The target was ferrous iron transport protein A from Clostridia, possibly a single domain of it: MPLSMVNAGQEVILKKINWGPKMKKRLQDMGLTPGVKLSVISSNTNGAFIINVRGSRLVLGGVVTQQILVDVA

The starting binder was a nanobody (VHH), numbered sequentially along its chain: QVQLQESGGGLVQAGGSLRLSCTASGRTSSIFLMGWFRQAPGKDREFVAAIVWSSGLTDNAGSVKGRFTISRDNAKNTVYLQMNSLKPEDTAVYYCAADTDAVVRLYDDLDYWGQGTQVTVSS

Predicted structure:
């Protein structure tokens, strides 16, 4: 499912990034690689997400999260 | 180009409160996120709090959760850090920072930084 649909407090596993090569590389360089476990720290109705991955906090715009596919942990 | 100016630092007794302000100028319509970081002498700079500009979504470091609150005033291009129940270990230079990118790692260098304001908490 898209990361944009994950509720705060949930843990998920990154499956695939459906962005173009520039954004995909950028997200992977920040630790969003296939198989990584991540948790949603907070999100709101305007779609922005704060996540924890590999001990780092990332802030992602809501559009960004729509094309990041995850599975339940 | 975004310029950031902090204010509100100073000396306060333990258990006291301070409110820091940071005003942005320049190309402020492009700001995605603003936040506060701090650096104590001899230590690495650490994340304190952040707010997503358009949505109001916030995050706080665990060490300040429940004591510090970040907020914003979009009309004034200003973010605030309300610091309550201050402890001597909160003593540091506090930096305002901002980023215009919709993908941000909170523990890394942001694109724009203020000059810093000293906060000193006496016991």
């Amino acid at each position: 499912m898209p990361l944009s649909m994950v509720n705060a407090g949930q843990e998920v596993i990154l499956k695939k990034i459906n962005w173009g090569p520039k954004m995909k590389k950028r997200l992977q360089d920040m630790g969003l690689t296939p198989g990584v476990k991540l948790s949603v720290i907070s999100s709101n109705t305007n779609g922005a997400f704060i996540i924890n991955v590999r001990g780092s906090r990332l802030v992602l715009g809501g559009v960004v999260t729509q094309q990041i596919l995850v599975d339940v942990a | 180009q975004v310029q950031l100016q902090e204010s509100g630092g100073g000396l306060v007794q333990a258990g006291g409160s301070l409110r820091l302000s940071c005003t942005a100028s320049g190309r402020t319509s492009s700001i995605f996120l603003m936040g506060w970081f701090r650096q104590a002498p001899g230590k690495d700079r650490e994340f304190v709090a952040a707010i997503v500009w358009s949505s109001g979504l916030t995050d706080n470091a665990g060490s300040v959760k429940g004591r510090f609150t970040i907020s914003r005033d979009n009309a004034k291009n200003t973010v605030y850090l309300q610091m309550n129940s201050l402890k001597p270990e909160d003593t540091a230079v506090y930096y305002c920072a901002a980023d215009t990118d919709a993908v941000v790692r909170l523990y890394d260098d942001l694109d724009y930084w203020g000059q810093g304001t000293q906060v000193t908490v006496s016991s």

All structures here were predicted, and every statement about binding rests on a computed assessment of those structures rather than on measurement.

The first variant combined F32Y in CDR1 with V104R in CDR3 and was predicted to reduce affinity. Binder F32 had rested against target V59 and G61, while binder V104 had formed a backbone hydrogen bond with target V59. The variant could not be placed reliably on the target. Added bulk or polarity near this strand may have been responsible, but the two edits could not be separated.

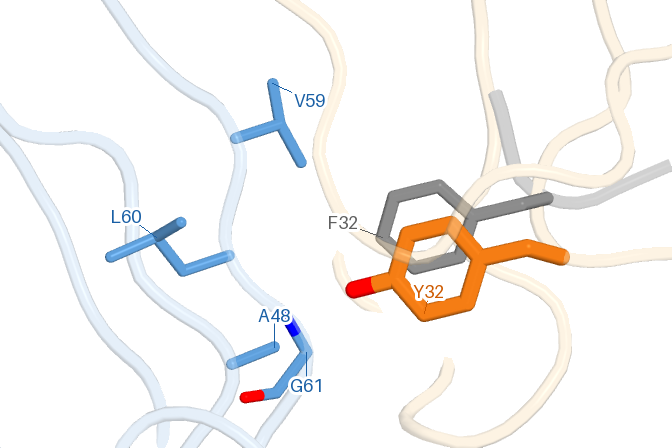
F32Y beside target V59 and G61, with the old side chain in gray, the new one in orange and target residues in blue. The close-ups each come from a single predicted structure, whose polar contacts are dashed; only those that persist from model to model count as bonds in the text.

The model suggested that V103I in CDR3 did not affect recognition of the target. Valine and isoleucine both sat against target M23, L27, M30, L60 and V64, a hydrophobic patch formed mostly by helical residues. The extra carbon fitted but reached no new partner, and the parent sequence was kept.

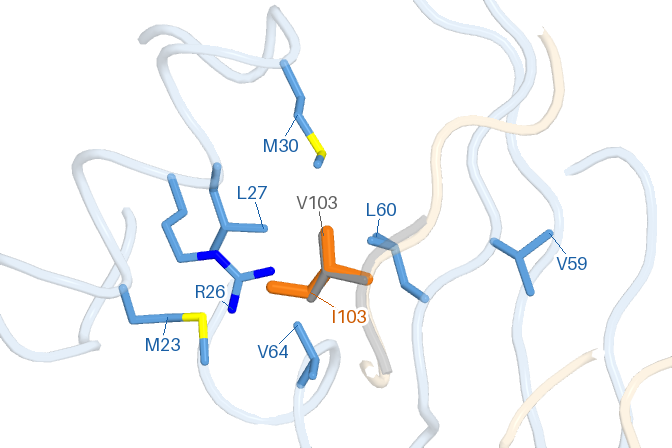
V103I among target M23, L27, M30, L60 and V64.

Variant L106A, also in CDR3, was classed as affinity-lowering in the prediction. The leucine had lain against target R57 and V59 and shared a backbone hydrogen bond with R57. With alanine, no dependable binding mode emerged, suggesting that the backbone pairing needed support from a larger nonpolar side chain.

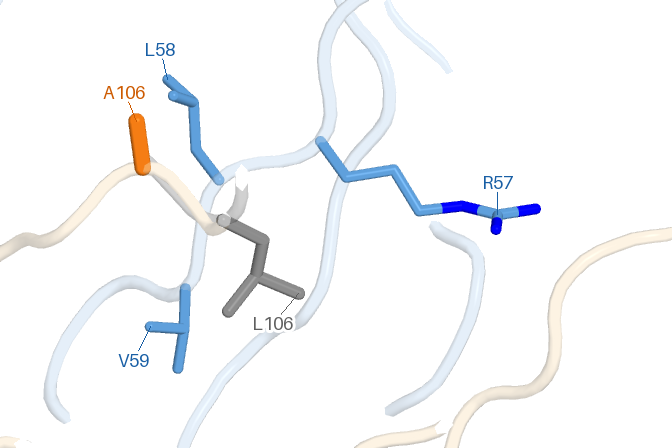
L106A beside target R57, L58 and V59.

Computationally, the binder carrying A102I in CDR3 bound favorably compared with the parent sequence. Alanine had offered only a backbone hydrogen bond to target G61. Isoleucine preserved that bond and also reached target V64, probably extending the buried hydrophobic surface. A102I was carried forward.

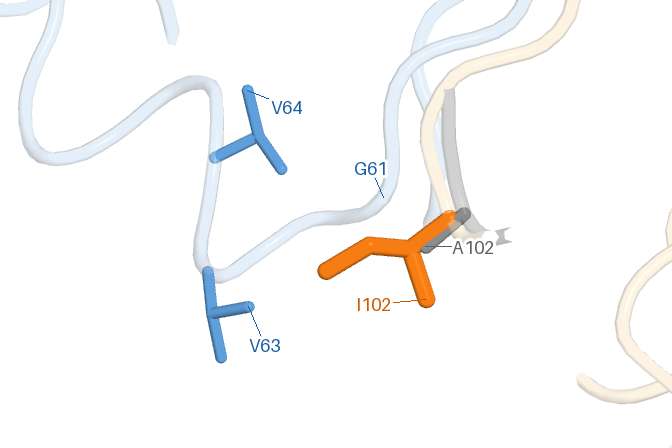
A102I near target G61, V63 and V64.

The pairing of V103I with D111E, both in CDR3, appeared to help predicted binding. Binder I103 retained the hydrophobic patch and lay against target R26, where valine had made a backbone hydrogen bond in this parent. Neither aspartate nor glutamate at binder position 111 touched the target consistently, so the contacts offered no clear explanation. Both edits entered the parent sequence.

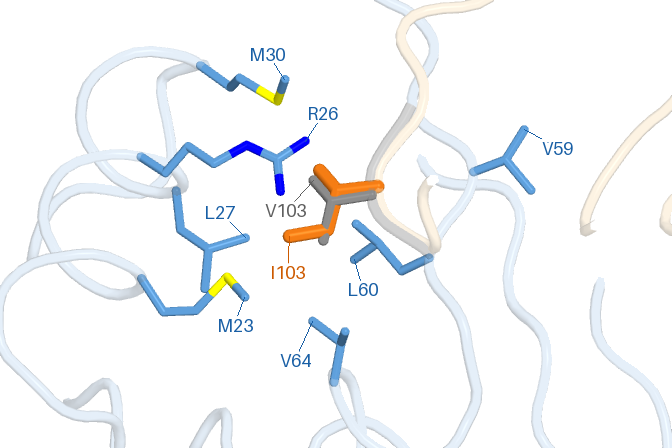
V103I with target M23, R26, L27, M30, L60 and V64.

Once V104Y was introduced, the nanobody became a much weaker binder in the model. The valine's backbone had paired with target V59, whereas the tyrosine variant found no reliable placement. Valine favors an extended backbone, and this edit and the earlier V104R were both consistent with little room for a large side chain here.

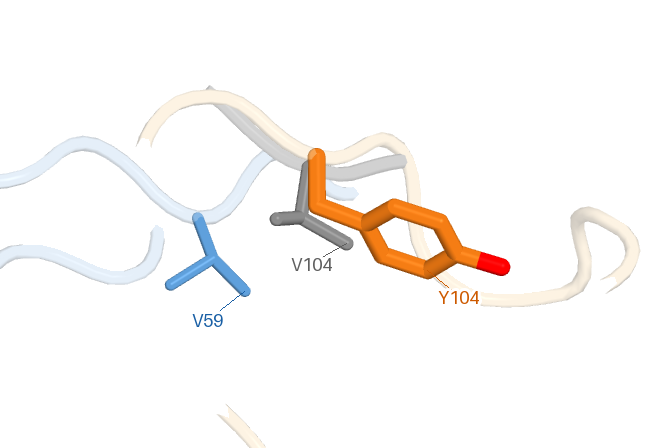
V104Y beside target V59.

In the modelled complex, F32Q together with the CDR2 edits S55H and D59N was a strongly affinity-reducing change. In the parent, binder F32 covered target V59 and G61, binder S55 hydrogen-bonded to target N44, and binder D59 formed a salt bridge with target R57. The variant's position on the target was uncertain. It had given up an aromatic ring, a small hydroxyl group and a negative charge at once, so no single loss could be blamed.

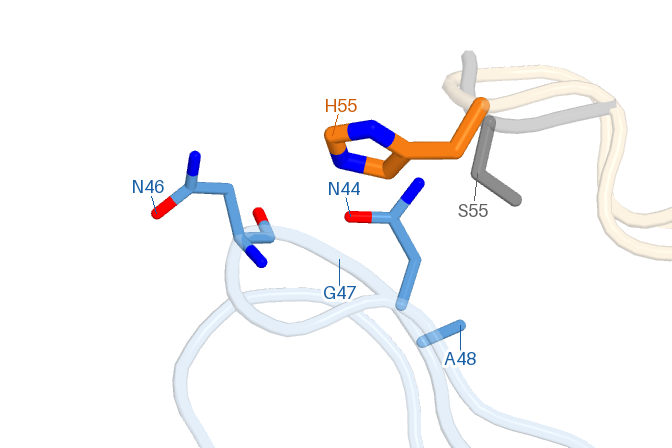
S55H near target N44, N46, G47 and A48.

The model indicated that S55R with L57F, both in CDR2, hindered recognition. Binder S55 had hydrogen-bonded to target N44 and touched N46, but arginine made no lasting contact. Binder L57 had spread across target S42, S43, A48, F49 and I50, whereas phenylalanine met N44 and G47 instead. Binder I103 also lost contact with target R26. The larger side chains apparently fitted this strand surface poorly.

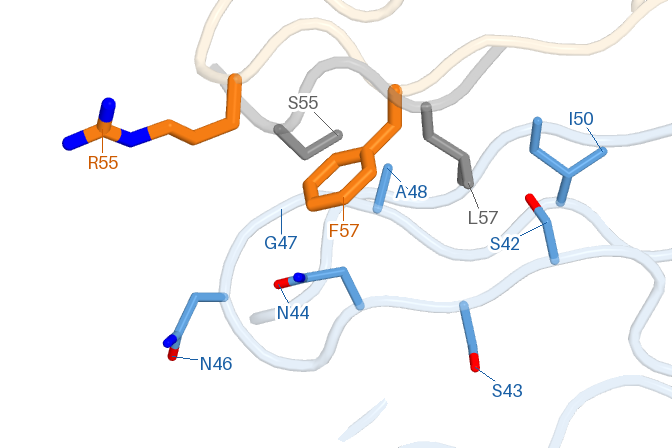
L57F and S55R near target S42, S43, N44, N46, G47, A48 and I50.

Variant L106T was predicted to be sharply affinity-lowering. Threonine kept the backbone hydrogen bond with target R57 but lost the leucine's side-chain contacts with R57 and V59. As with alanine, a short side chain seemed unable to cover the valine and the aliphatic stem of the arginine.

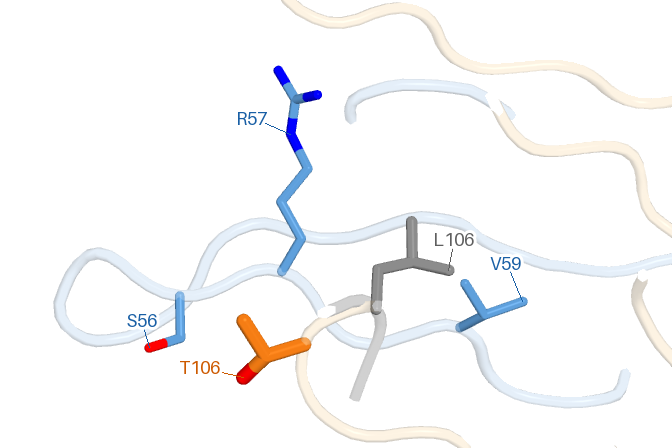
L106T beside target S56, R57 and V59.

Computationally, the binder carrying the reversion I103V bound comparably to the parent sequence, which was retained. Valine gave up the contact with target R26 but held the rest of the patch. This second tie between valine and isoleucine hinted that D111E had contributed to the earlier gain, although no contact accounted for it.

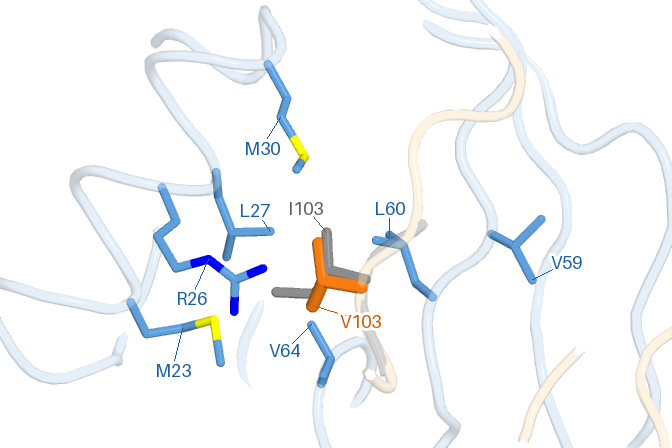
I103V among target M23, R26, L27, M30, L60 and V64.

The combination of F32Y, S54N in CDR2 and L106I appeared to hurt predicted binding severely. Binder F32 and L106 had both leaned on target V59, while binder S54 had only grazed target N46. No trustworthy complex was obtained. F32Y had now appeared in two such variants, which raised suspicion of its added hydroxyl, but it had not been tested alone.

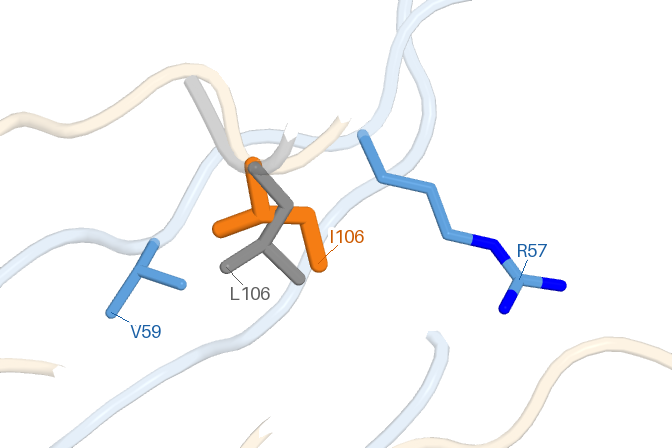
L106I beside target R57 and V59.

With L106F introduced, the nanobody was expected to be a far weaker binder. Phenylalanine kept the leucine's backbone bond and its contacts with target R57 and V59, and it additionally reached target I50. Binder L57, however, lost contact with target F49. The ring may have crowded the neighboring CDR2, though the contacts alone did not explain so large a drop.

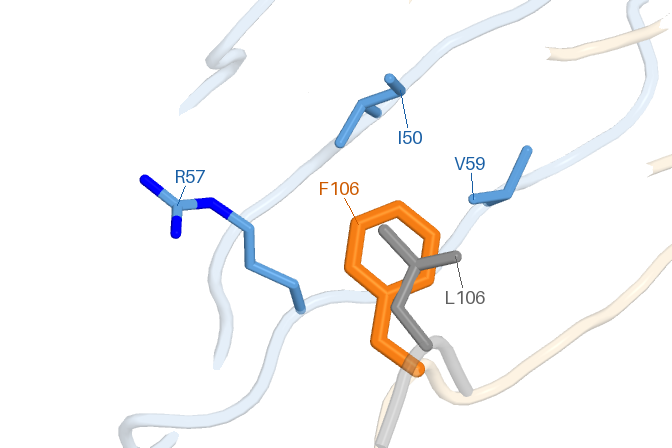
L106F with target I50, R57 and V59.

For the binder in complex with the target, D59A with I103L was a predicted affinity-reducing change. Binder A59 still touched target I50 but lost the salt bridge to target R57, and binder L103 held the hydrophobic patch except for target L60. Elsewhere, binder N60, R105 and Y107 gained contacts with target R57, D29 and S56, respectively, while binder S55 lost a hydrogen bond to target N44 and binder L57 left target F49. The missing salt bridge was a plausible cause, but it was not isolated.

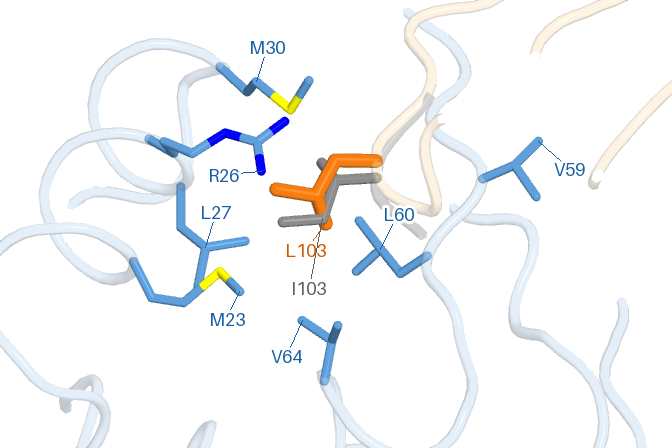
I103L among target M23, R26, L27, M30, L60 and V64.

The model suggested that L57A with I102V impaired recognition. Binder A57 only brushed target S42 and I50, where leucine had covered a broad stretch of strand. Binder V102 kept the backbone bond to target G61 but no longer reached V64, and binder S55 lost a hydrogen bond to target N44. Both edits shortened nonpolar side chains, and either could have contributed.

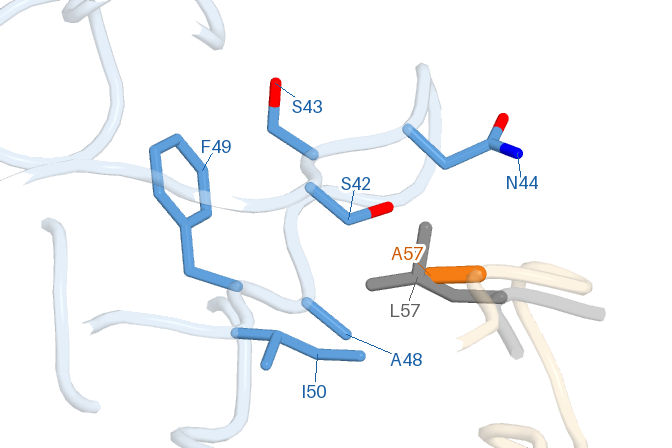
L57A near target S42, S43, N44, A48, F49 and I50.

The variant with S55M and I103T was classed by the model as affinity-lowering. Binder M55 replaced the serine's hydrogen bonds to target N44 with nonpolar contact against N44, N46 and A48. Binder T103 stayed in the hydrophobic patch and gained hydrogen bonds to target R26. These evidently did not offset the lost bonds in CDR2, the cost of a hydroxyl among nonpolar residues, or both.

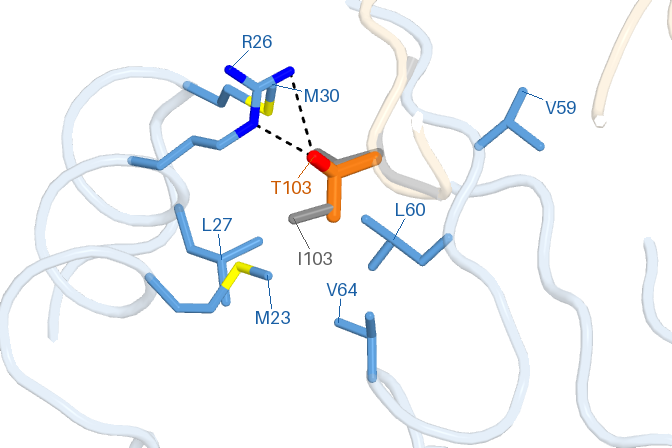
I103T with target M23, R26, L27, M30, L60 and V64.

Computationally, the binder carrying S55L alone bound unfavorably compared with the parent sequence. Leucine touched target N44 and N46 but lost the serine's hydrogen bonds, and binder V52 lost contact with target A48. In line with the histidine, arginine and methionine variants, this asparagine-rich spot seemed to prefer a small polar residue.

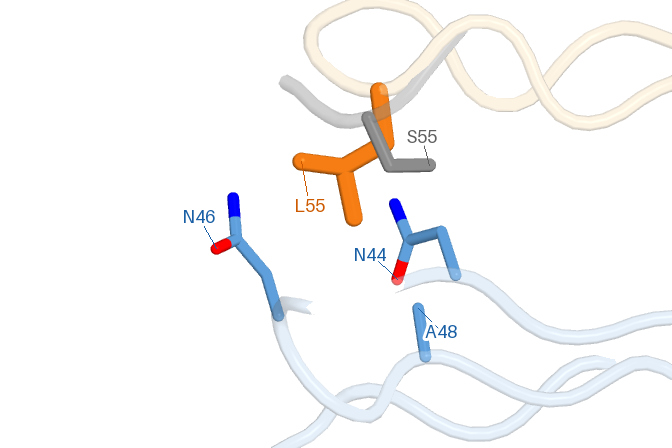
S55L near target N44, N46 and A48.

I103W appeared to hurt predicted binding greatly. Isoleucine had nestled among target M23, R26, L27, M30, L60 and V64, but the tryptophan variant could not be positioned with confidence. The patch had accommodated smaller side chains, and the indole ring was probably too large for it.

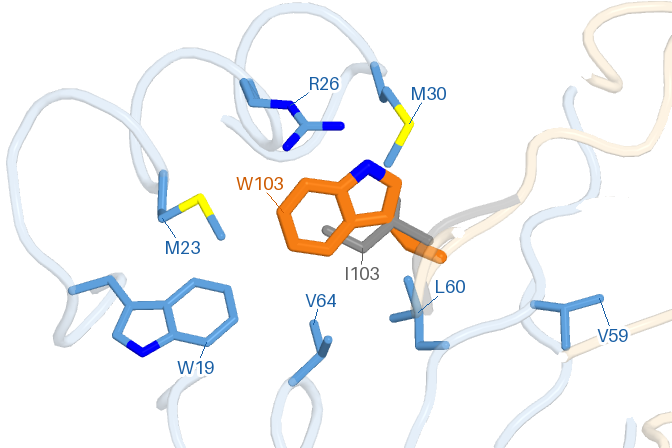
I103W with target W19, M23, R26, M30, L60 and V64.

Once Y107G was introduced in CDR3, the nanobody became a tighter binder in the model. The tyrosine had made only marginal contact with target R57, and glycine made none that persisted. The contacts did not explain the gain, although removing the ring or freeing the backbone may have helped the loop settle. Y107G was carried forward.

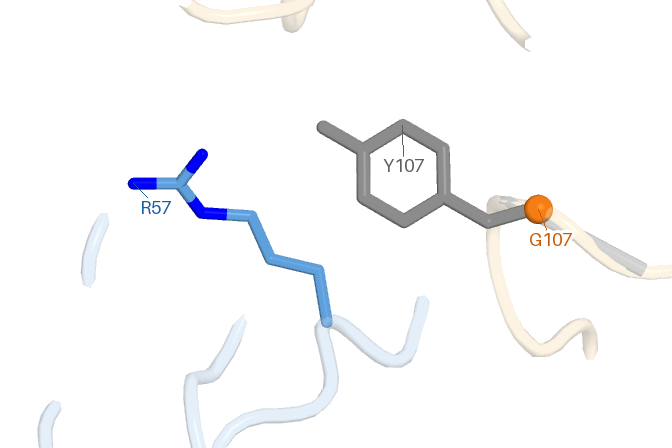
Y107G near target R57.

In the modelled complex, L57Q combined with I103L and L106I was a strongly affinity-enhancing change. Binder Q57 kept contact with target N44 and A48, gave up S43 and I50, and formed hydrogen bonds to S42 and the backbone of A48. Binder L103 stayed in the hydrophobic patch but lost target L60 and a backbone hydrogen bond to R26. Binder I106 reproduced the leucine's contacts, and binder R105 gained contact with target S56. An amide suited to the polar strand surface was an attractive explanation, but no edit was isolated. All three were retained, including two previously seen in poorer combinations.

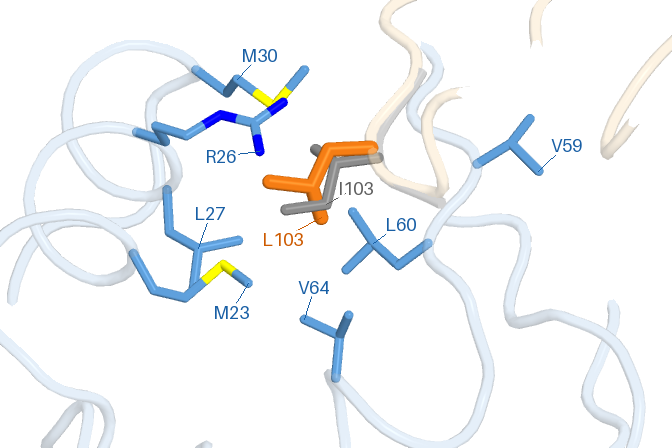
I103L with target M23, R26, L27, M30, L60 and V64.

This variant was the best overall, with a confidently modelled interface and predicted binding far better than that of the starting design. It carried L57Q, A102I, V103L, L106I, Y107G and D111E: QVQLQESGGGLVQAGGSLRLSCTASGRTSSIFLMGWFRQAPGKDREFVAAIVWSSGQTDNAGSVKGRFTISRDNAKNTVYLQMNSLKPEDTAVYYCAADTDILVRIGDDLEYWGQGTQVTVSS

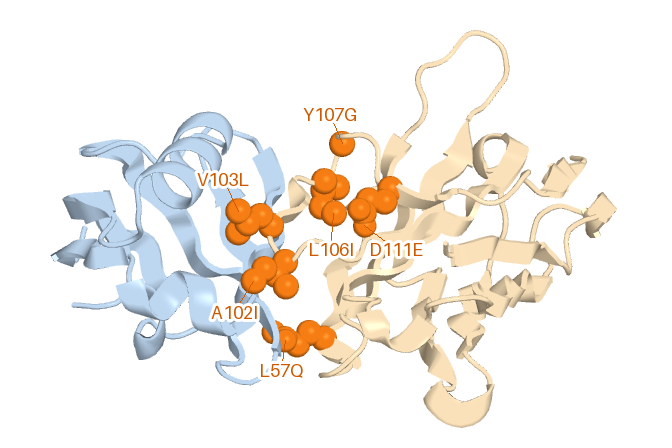
The final complex, with the target in pale blue, the binder in pale orange and side chains that differ from the start as orange spheres.

Taken together, the predictions favored a CDR3 whose backbone paired with target G61, V59 and R57 through binder positions 102, 104 and 106. Isoleucine at 102 reached target V64, and valine, isoleucine or leucine at 103 occupied the patch around target M23, L27 and M30. Valine was preferred at 104, and a medium aliphatic residue, leucine or isoleucine, at 106. Glycine was favored over tyrosine at 107. Binder D101 and D59 formed salt bridges with target R26 and R57, respectively, while binder F32 and L33 covered target V59. In CDR2, the best design placed glutamine at 57 against target S42 and A48 and kept serine at 55, although that serine made no steady contact in the final model.

The predictions disfavored tryptophan at binder position 103, tyrosine at 104, short or aromatic side chains at 106 and bulky ones at 55. Variants that replaced binder F32 or D59 also fared worse, though always alongside other edits.